# A nanobody against the endonuclease VapC

The target is the tRNA(fMet)-specific endonuclease VapC from Oxalobacteraceae, possibly one domain of the full protein.

Target sequence: MSTRVLIDSNIVIDLLNGIAEAKTELLYHADRAISAVTWMELMTAFHAQRESFVMASEDYDTSVIFLNVFPVIDIDKAVMGKAAELRGHSLVERSKKKLALPDAIIKASSEVTGRTLITRNTKDFSNDDPLVRVPYIAKVSHRSPAITPNIFTAKADLIVVISDVAEPPTFSR

Starting nanobody: QVQLQESGGGLVQAGGSLRLSCAVSGIDISDNMMYWYRQAPGKQRELVAIILFSGIIVYADSAKGRFTISRDNTKNTVYLQMDNLKPEDTAVYYCNAEGFISEYWGQGTQVTVSS

Co-folded model of the target and the binder:
Amino acid sequence: MSTRVLIDSNIVIDLLNGIAEAKTELLYHADRAISAVTWMELMTAFHAQRESFVMASEDYDTSVIFLNVFPVIDIDKAVMGKAAELRGHSLVERSKKKLALPDAIIKASSEVTGRTLITRNTKDFSNDDPLVRVPYIAKVSHRSPAITPNIFTAKADLIVVISDVAEPPTFSR
Amino acid sequence: QVQLQESGGGLVQAGGSLRLSCAVSGIDISDNMMYWYRQAPGKQRELVAIILFSGIIVYADSAKGRFTISRDNTKNTVYLQMDNLKPEDTAVYYCNAEGFISEYWGQGTQVTVSS
Repeated sequence: MSTRVLIDSNIVIDLLNGIAEAKTELLYHADRAISAVTWMELMTAFHAQRESFVMASEDYDTSVIFLNVFPVIDIDKAVMGKAAELRGHSLVERSKKKLALPDAIIKASSEVTGRTLITRNTKDFSNDDPLVRVPYIAKVSHRSPAITPNIFTAKADLIVVISDVAEPPTFSR
Repeated sequence: QVQLQESGGGLVQAGGSLRLSCAVSGIDISDNMMYWYRQAPGKQRELVAIILFSGIIVYADSAKGRFTISRDNTKNTVYLQMDNLKPEDTAVYYCNAEGFISEYWGQGTQVTVSS
């Protein structure tokens, strides 16, 4: 089960919210990356929390350090081309749901890199897809899932995940 | 051609509830991050809630525990359920859609909470 994976935003948020299943899932897969869309969404949330809350800069800094442990799969021409194919197919196949452009980019990042997409989003990604893994079911309290801005409850878990990097990233500038 | 139309505002007594709606036409809300902002008289506009591309939600501290953002992609509509309202929630509430290359604003709906 240890494979090269692409971690979706909801799994990262679950770890930030102290969900034990998210920690277990992340630690199971040593080769963990995120899409550029996931990076942008999470950084958007971190900026919003800092700007809208009197949040300690330590919590913001810890969150950014954690997120930057993941290699980011860029939206290059290969990813763009695959995303266009996936979205274009979804628009004409008359499927139950059109694939939104952000989701097409995430799925394309998974397919171009051969990484298994780890996500709780069963609405947009099929459990029948061999490149999609749904590792756990959200508890009832996640009926309206929100980022909890209290990162202190997850800080120990973040440190464990940060320390479980085979090689440190070289993209810190 | 893109329109964001807020509704559901009004006058309510403290402790009451309101449900705001943002009906969107001309774009798909699933291609956008969707926001609620508010602006009280004499104050800067402030974030209330975000629903991200993936459906993940962020609340400002003032909204957490009392307000609930949601969306219905089949109706292309975003909601803000506001419970246990307080006079300090009095403001014009704005819906905002932000995609990769575009941003759209609604005209706002007034919420007034009497003490």

The site includes helical residues such as Met40, Glu41, Gln49 and Pro102, and a loop running from Ser144 to Ile147. Numbering is sequential along each chain and follows no antibody scheme. Edited residues always belong to the nanobody. All structures and binding effects here are computed, and none is measured in a laboratory.

## CDR2 and the target's helices

Problem: The starting design has no reliable pose, so its contacts are unknown. What does serine in place of Tyr59, in CDR2, do?

Solution: Predicted binding is greatly improved, and this mutant becomes the running best. Ser59 makes no steady contact, so the gain may come from removing a bulky ring that obstructs docking.

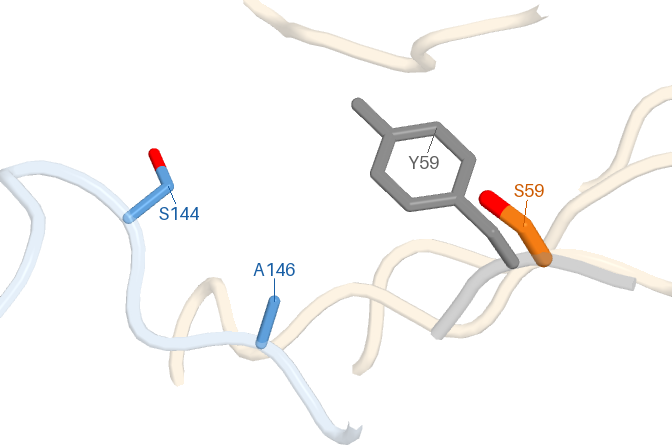
Serine in place of Tyr59 near target Ser144 and Ala146, with the old side chain gray, the new one orange and target residues blue. Dashes in these pictures mark polar contacts in a single prediction; a bond that most other predictions lack is treated as absent in the text.

Problem: In CDR2, Leu52 rests against target Glu41. Phe53 lies against target Met40, Glu41 and Pro102, and its backbone hydrogen-bonds to Glu41. How does a mutant fare with valine in place of Leu52 and aspartate in place of Phe53?

Solution: It ranks far worse than the running best, with no dependable pose. Aspartate probably suits neither the nonpolar patch nor acidic Glu41, though the shorter valine may contribute.

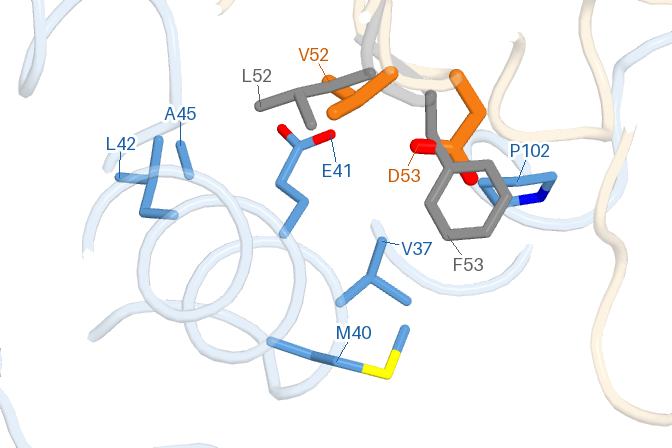
Valine at 52 and aspartate at 53, overlaid on the earlier pose near target Met40, Glu41 and Pro102.

Problem: Ile56 of CDR2 nestles among target Ser9, Ile13, Pro145 and Ile147. What follows from methionine in place of Ile56, with arginine in place of Leu52, beside target Glu41?

Solution: This is a much poorer predicted binder, and its placement is uncertain. Arginine could in principle pair with Glu41, but both new side chains are long and flexible and may fit badly.

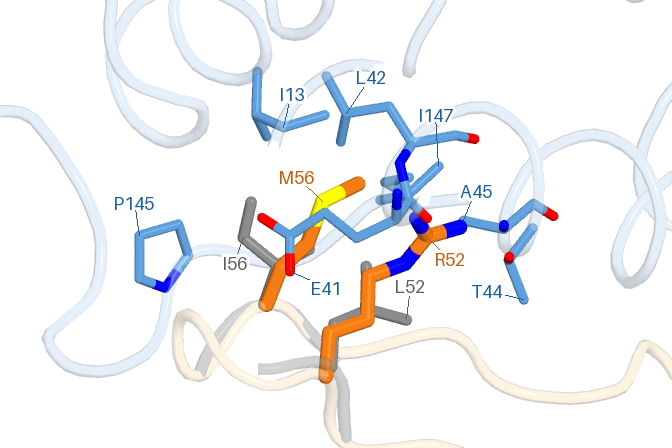
Arginine at 52 and methionine at 56, overlaid on the earlier pose near target Ile13, Glu41 and Ile147.

Problem: Ile50 of CDR2 only grazes target Ala48. What happens with tyrosine in place of Ile50?

Solution: Predicted binding is sharply reduced, and no clear pose emerges. Even a light contact can leave too little room for a ring, which may be the case here.

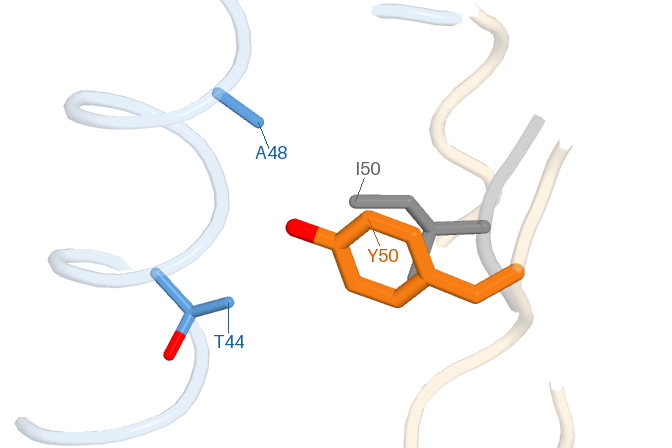
Tyrosine in place of Ile50 near target Thr44 and Ala48.

## The target's loops and neighboring surface

Problem: Ile57 of CDR2 touches target Ala146 and forms backbone-to-backbone hydrogen bonds with Pro145 and Ile147. What does leucine in place of Ile57 change?

Solution: Predicted binding is essentially unchanged, so the running best stays. The Ala146 contact goes, both hydrogen bonds persist, and the backbone of binder Ser59 gains one to target Gln49. Main-chain pairing probably makes this position tolerant of similar side chains.

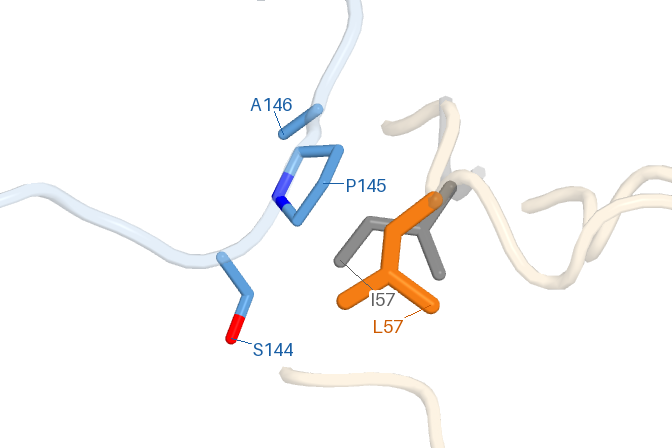
Leucine in place of Ile57 beside target Ser144, Pro145 and Ala146.

Problem: Asp28 of CDR1 forms a salt bridge with target Lys98. What comes of glutamate in place of Asp28, together with valine in place of Ile57, against the target's Pro145 loop?

Solution: The mutant ranks about level and is not kept. Glu28 touches Lys98 without a salt bridge, while Val57 keeps the Ala146 contact and the bond to Ile147, but not the one to Pro145. Neither lost interaction seems essential.

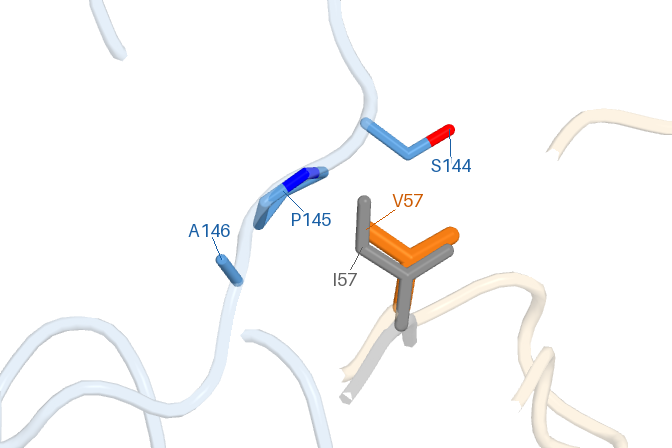
Valine in place of Ile57 beside target Ser144, Pro145 and Ala146.

Problem: Ser54 of CDR2 hydrogen-bonds to target Glu41 through both backbone and side chain. Phe100 of CDR3 sits against target Leu101, Pro102 and Ile105. How does the design respond to asparagine in place of Ser54 and tyrosine in place of Phe100?

Solution: The modelled interaction gets much weaker, leaving no trustworthy pose. Asparagine may disturb the bonding geometry, or tyrosine may bury a hydroxyl among nonpolar groups. The two effects cannot be separated.

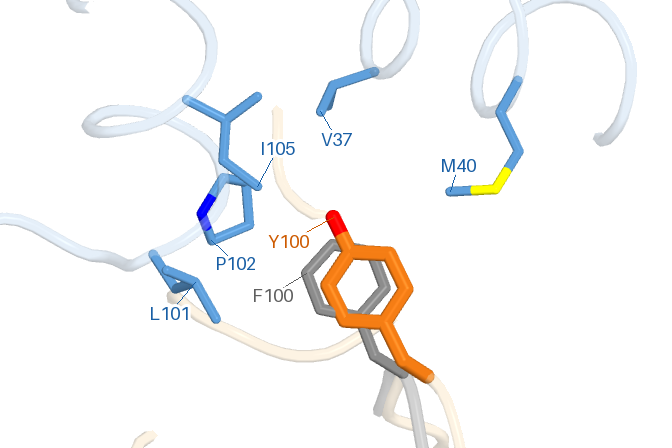
Tyrosine in place of Phe100, overlaid on the earlier pose near target Leu101, Pro102 and Ile105.

Problem: Met33 of CDR1 lies against target Met40, Glu41 and Thr44. What is the effect of tyrosine in place of Met33, with leucine in place of Ile57 at the target's Pro145 loop?

Solution: The mutant ranks worse. Tyr33 touches and hydrogen-bonds to Glu41, but the pose shifts. Leu57 lies along Ser144 to Ala146 and bonds only to Pro145. Binder Leu52 and Ile56 gain helix contacts, while Phe53 loses target Met40 and Phe100 loses target Ile105. Since Leu57 alone is neutral, the bulkier tyrosine is the likelier cause.

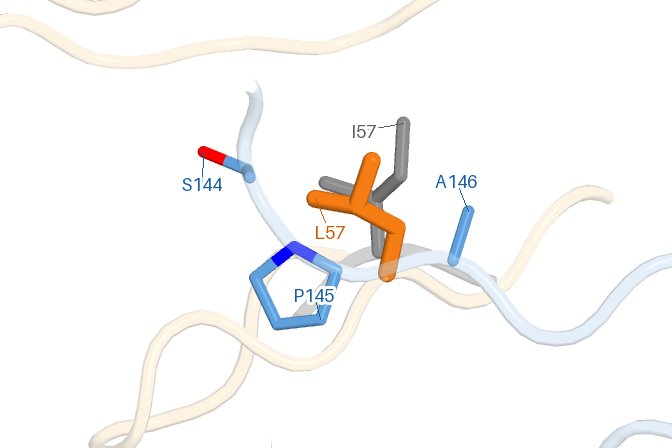
Leucine in place of Ile57 near target Ser144, Pro145 and Ala146.

Problem: Binder Glu98, in CDR3, has no lasting contact with the target. What does serine in place of Glu98 do?

Solution: Predicted binding is about the same, and the running best stands. The pose moves, but Ser98 also lacks a steady partner, which fits the neutral result.

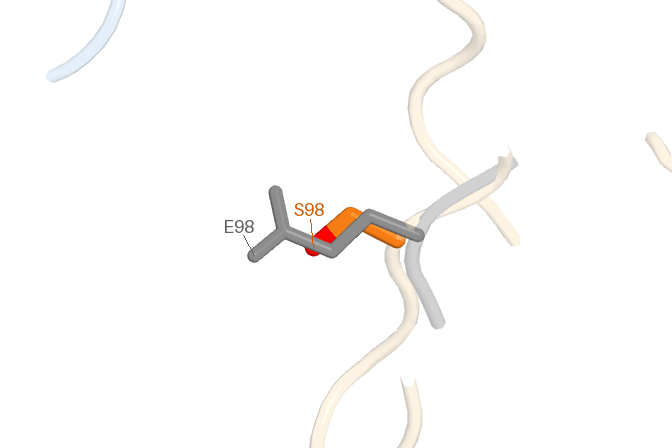
Serine in place of binder Glu98, with no target residue close enough to draw.

## Around Glu41 and across the site

Problem: Phe53 covers target Met40, Glu41 and Pro102. What happens with leucine in place of Phe53?

Solution: Predicted binding is greatly reduced, with no settled pose. Leucine is also hydrophobic, so this patch seems to need the size or flat face of the ring.

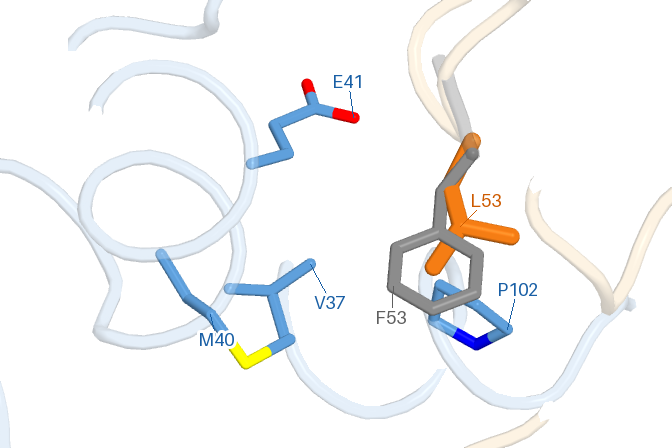
Leucine in place of Phe53, overlaid on the earlier pose near target Met40, Glu41 and Pro102.

Problem: Ser30 of CDR1 brushes target Ala100 and Pro102, and Ser54 bonds to target Glu41. What results from asparagine in place of Ser30 and aspartate in place of Ser54?

Solution: The mutant is a far poorer predicted binder and cannot be placed reliably. Aspartate trades a hydrogen-bond donor for a negative charge that probably repels Glu41, although Asn30 may share the blame.

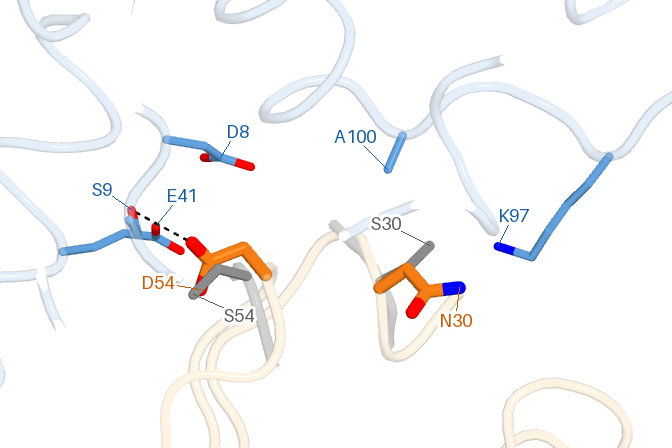
Asparagine at 30 and aspartate at 54 near target Asp8, Glu41 and Ala100.

Problem: Tyr35 of CDR1 just reaches target Thr44, and Ile56 contacts target Ser9, Ile13, Pro145 and Ile147. What about histidine in place of Tyr35 and methionine in place of Ile56?

Solution: It ranks far worse. In a shifted pose, His35 has no steady contact, and Met56 exchanges Ser9 and Pro145 for Asn10. Binder Ile57 gains packing against target Pro145, while Met33 loses target Glu41. Methionine may fill the pocket less snugly, but neither edit is tested alone.

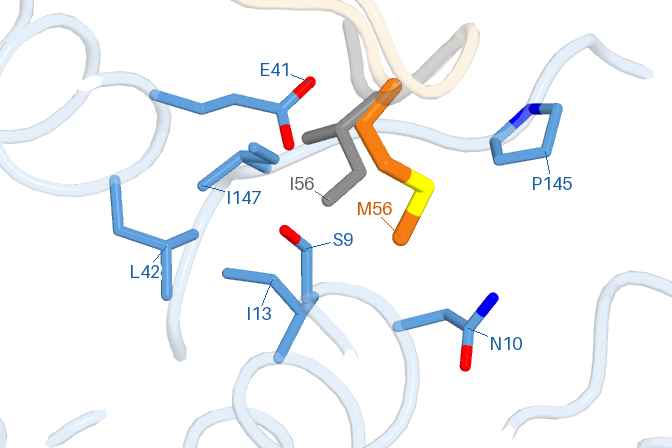
Methionine in place of Ile56 among target Ser9, Asn10, Ile13, Pro145 and Ile147.

Problem: Ile57 pairs with the target's Pro145 loop, while binder Glu98 has no steady partner. How does leucine in place of Ile57 combine with serine in place of Glu98?

Solution: The modelled interaction gets stronger, and the running best takes both edits. Leu57 keeps both backbone bonds and touches Ser144 and Ala146, while Ser98 still has no steady contact. The pose shifts, and the backbones of binder Ser59 and Ala60 bond to target Gln49 and Ser52, respectively. Each edit is neutral alone, so the pair may work by reseating the nanobody.

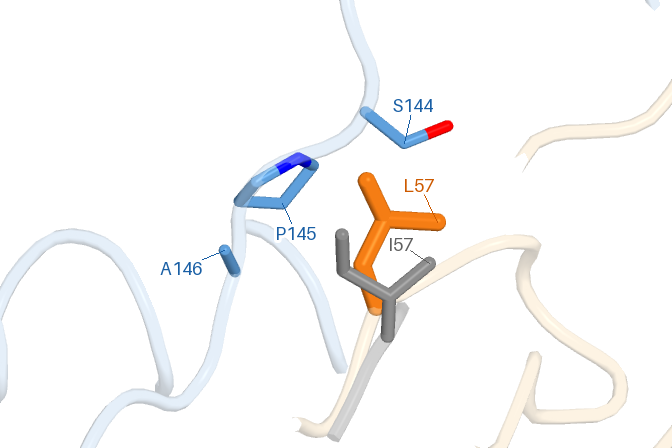
Leucine in place of Ile57 alongside target Ser144, Pro145 and Ala146.

Problem: Leu52 now contacts target Glu41 and Ala45, and the Ser59 backbone bonds to target Gln49. What do arginine in place of Leu52 and valine in place of Ser59 bring?

Solution: Predicted binding is heavily reduced, and the pose becomes uncertain. Both mutants containing Arg52 fare this way, which suggests crowding against the helix, though branched Val59 could also interfere.

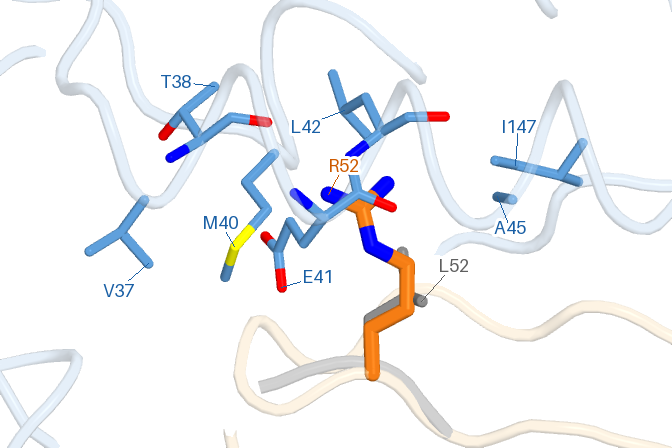
Arginine in place of Leu52, overlaid on the earlier pose near target Glu41, Leu42 and Ala45.

Problem: Phe100 now lies against target Met40, Leu101, Pro102 and Ile105. What does glutamine in place of Phe100 do?

Solution: The modelled interaction gets far weaker, without a reliable pose. A polar amide is probably a poor substitute for a ring on this greasy surface.

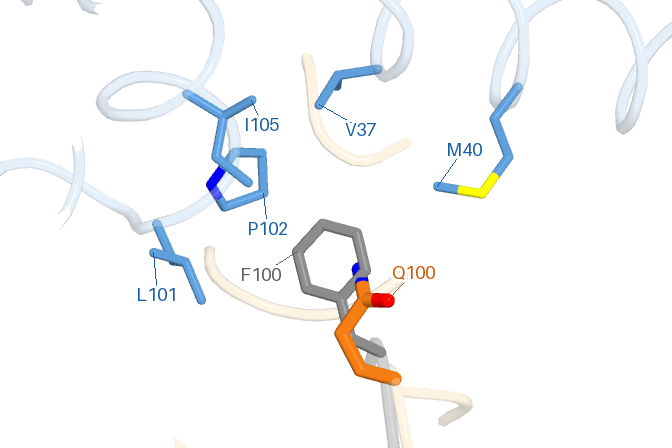
Glutamine in place of Phe100 near target Met40, Leu101, Pro102 and Ile105.

Problem: Leu52 meets target Glu41 and Ala45, while Ile56 occupies the pocket by target Ile13 and Ile147. How do asparagine in place of Leu52 and threonine in place of Ile56 fare?

Solution: The mutant ranks much worse, and no convincing pose remains. Both edits add polarity and probably weaken packing, in unknown shares.

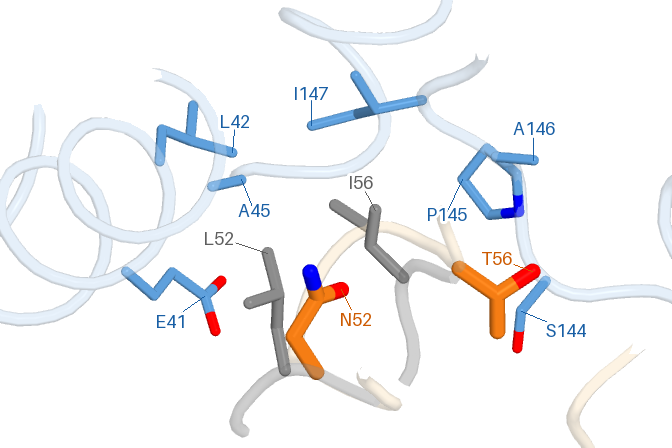
Asparagine at 52 and threonine at 56, overlaid on the earlier pose near target Glu41, Ala45 and Ile147.

## The whole interface

The best design carries Leu57, Ser59 and Ser98. It is a far better predicted binder than the start, with moderate confidence in its interface.

Final nanobody: QVQLQESGGGLVQAGGSLRLSCAVSGIDISDNMMYWYRQAPGKQRELVAIILFSGILVSADSAKGRFTISRDNTKNTVYLQMDNLKPEDTAVYYCNASGFISEYWGQGTQVTVSS

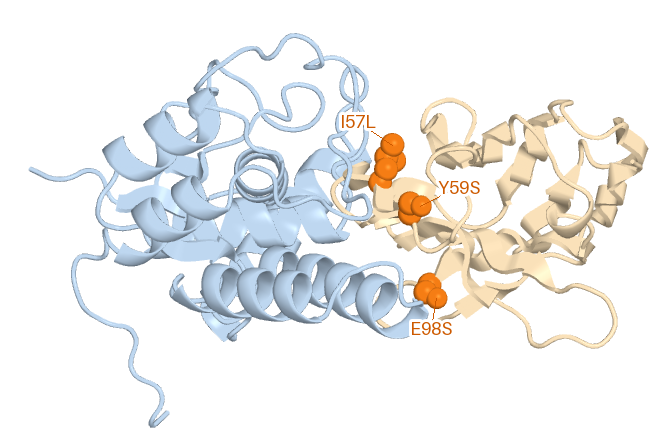
The final complex, with the target pale blue, the nanobody pale orange and side chains that differ from the start as orange spheres.

The predictions favor phenylalanine at binder positions 53 and 100, covering the target's nonpolar patch around Met40 and Pro102. They also favor Leu52, Ser54 and Met33 around target Glu41, and Ile56 between target Ile13 and Ile147, although these preferences rest on paired edits.

Binder position 57 pairs its backbone with the target's Pro145 loop and accepts similar aliphatic side chains, with leucine favored alongside Ser98. A small serine suits position 59. The modelled interface also includes binder Val58 against target Ala45 and Gln49, and a salt bridge from binder Asp31 to target Arg87, both untested by edits.

The predictions argue against tyrosine at binder positions 50 and 59, and probably 33. They also disfavor replacing either phenylalanine, placing acids next to target Glu41, and putting long or polar side chains at binder positions 52 and 56.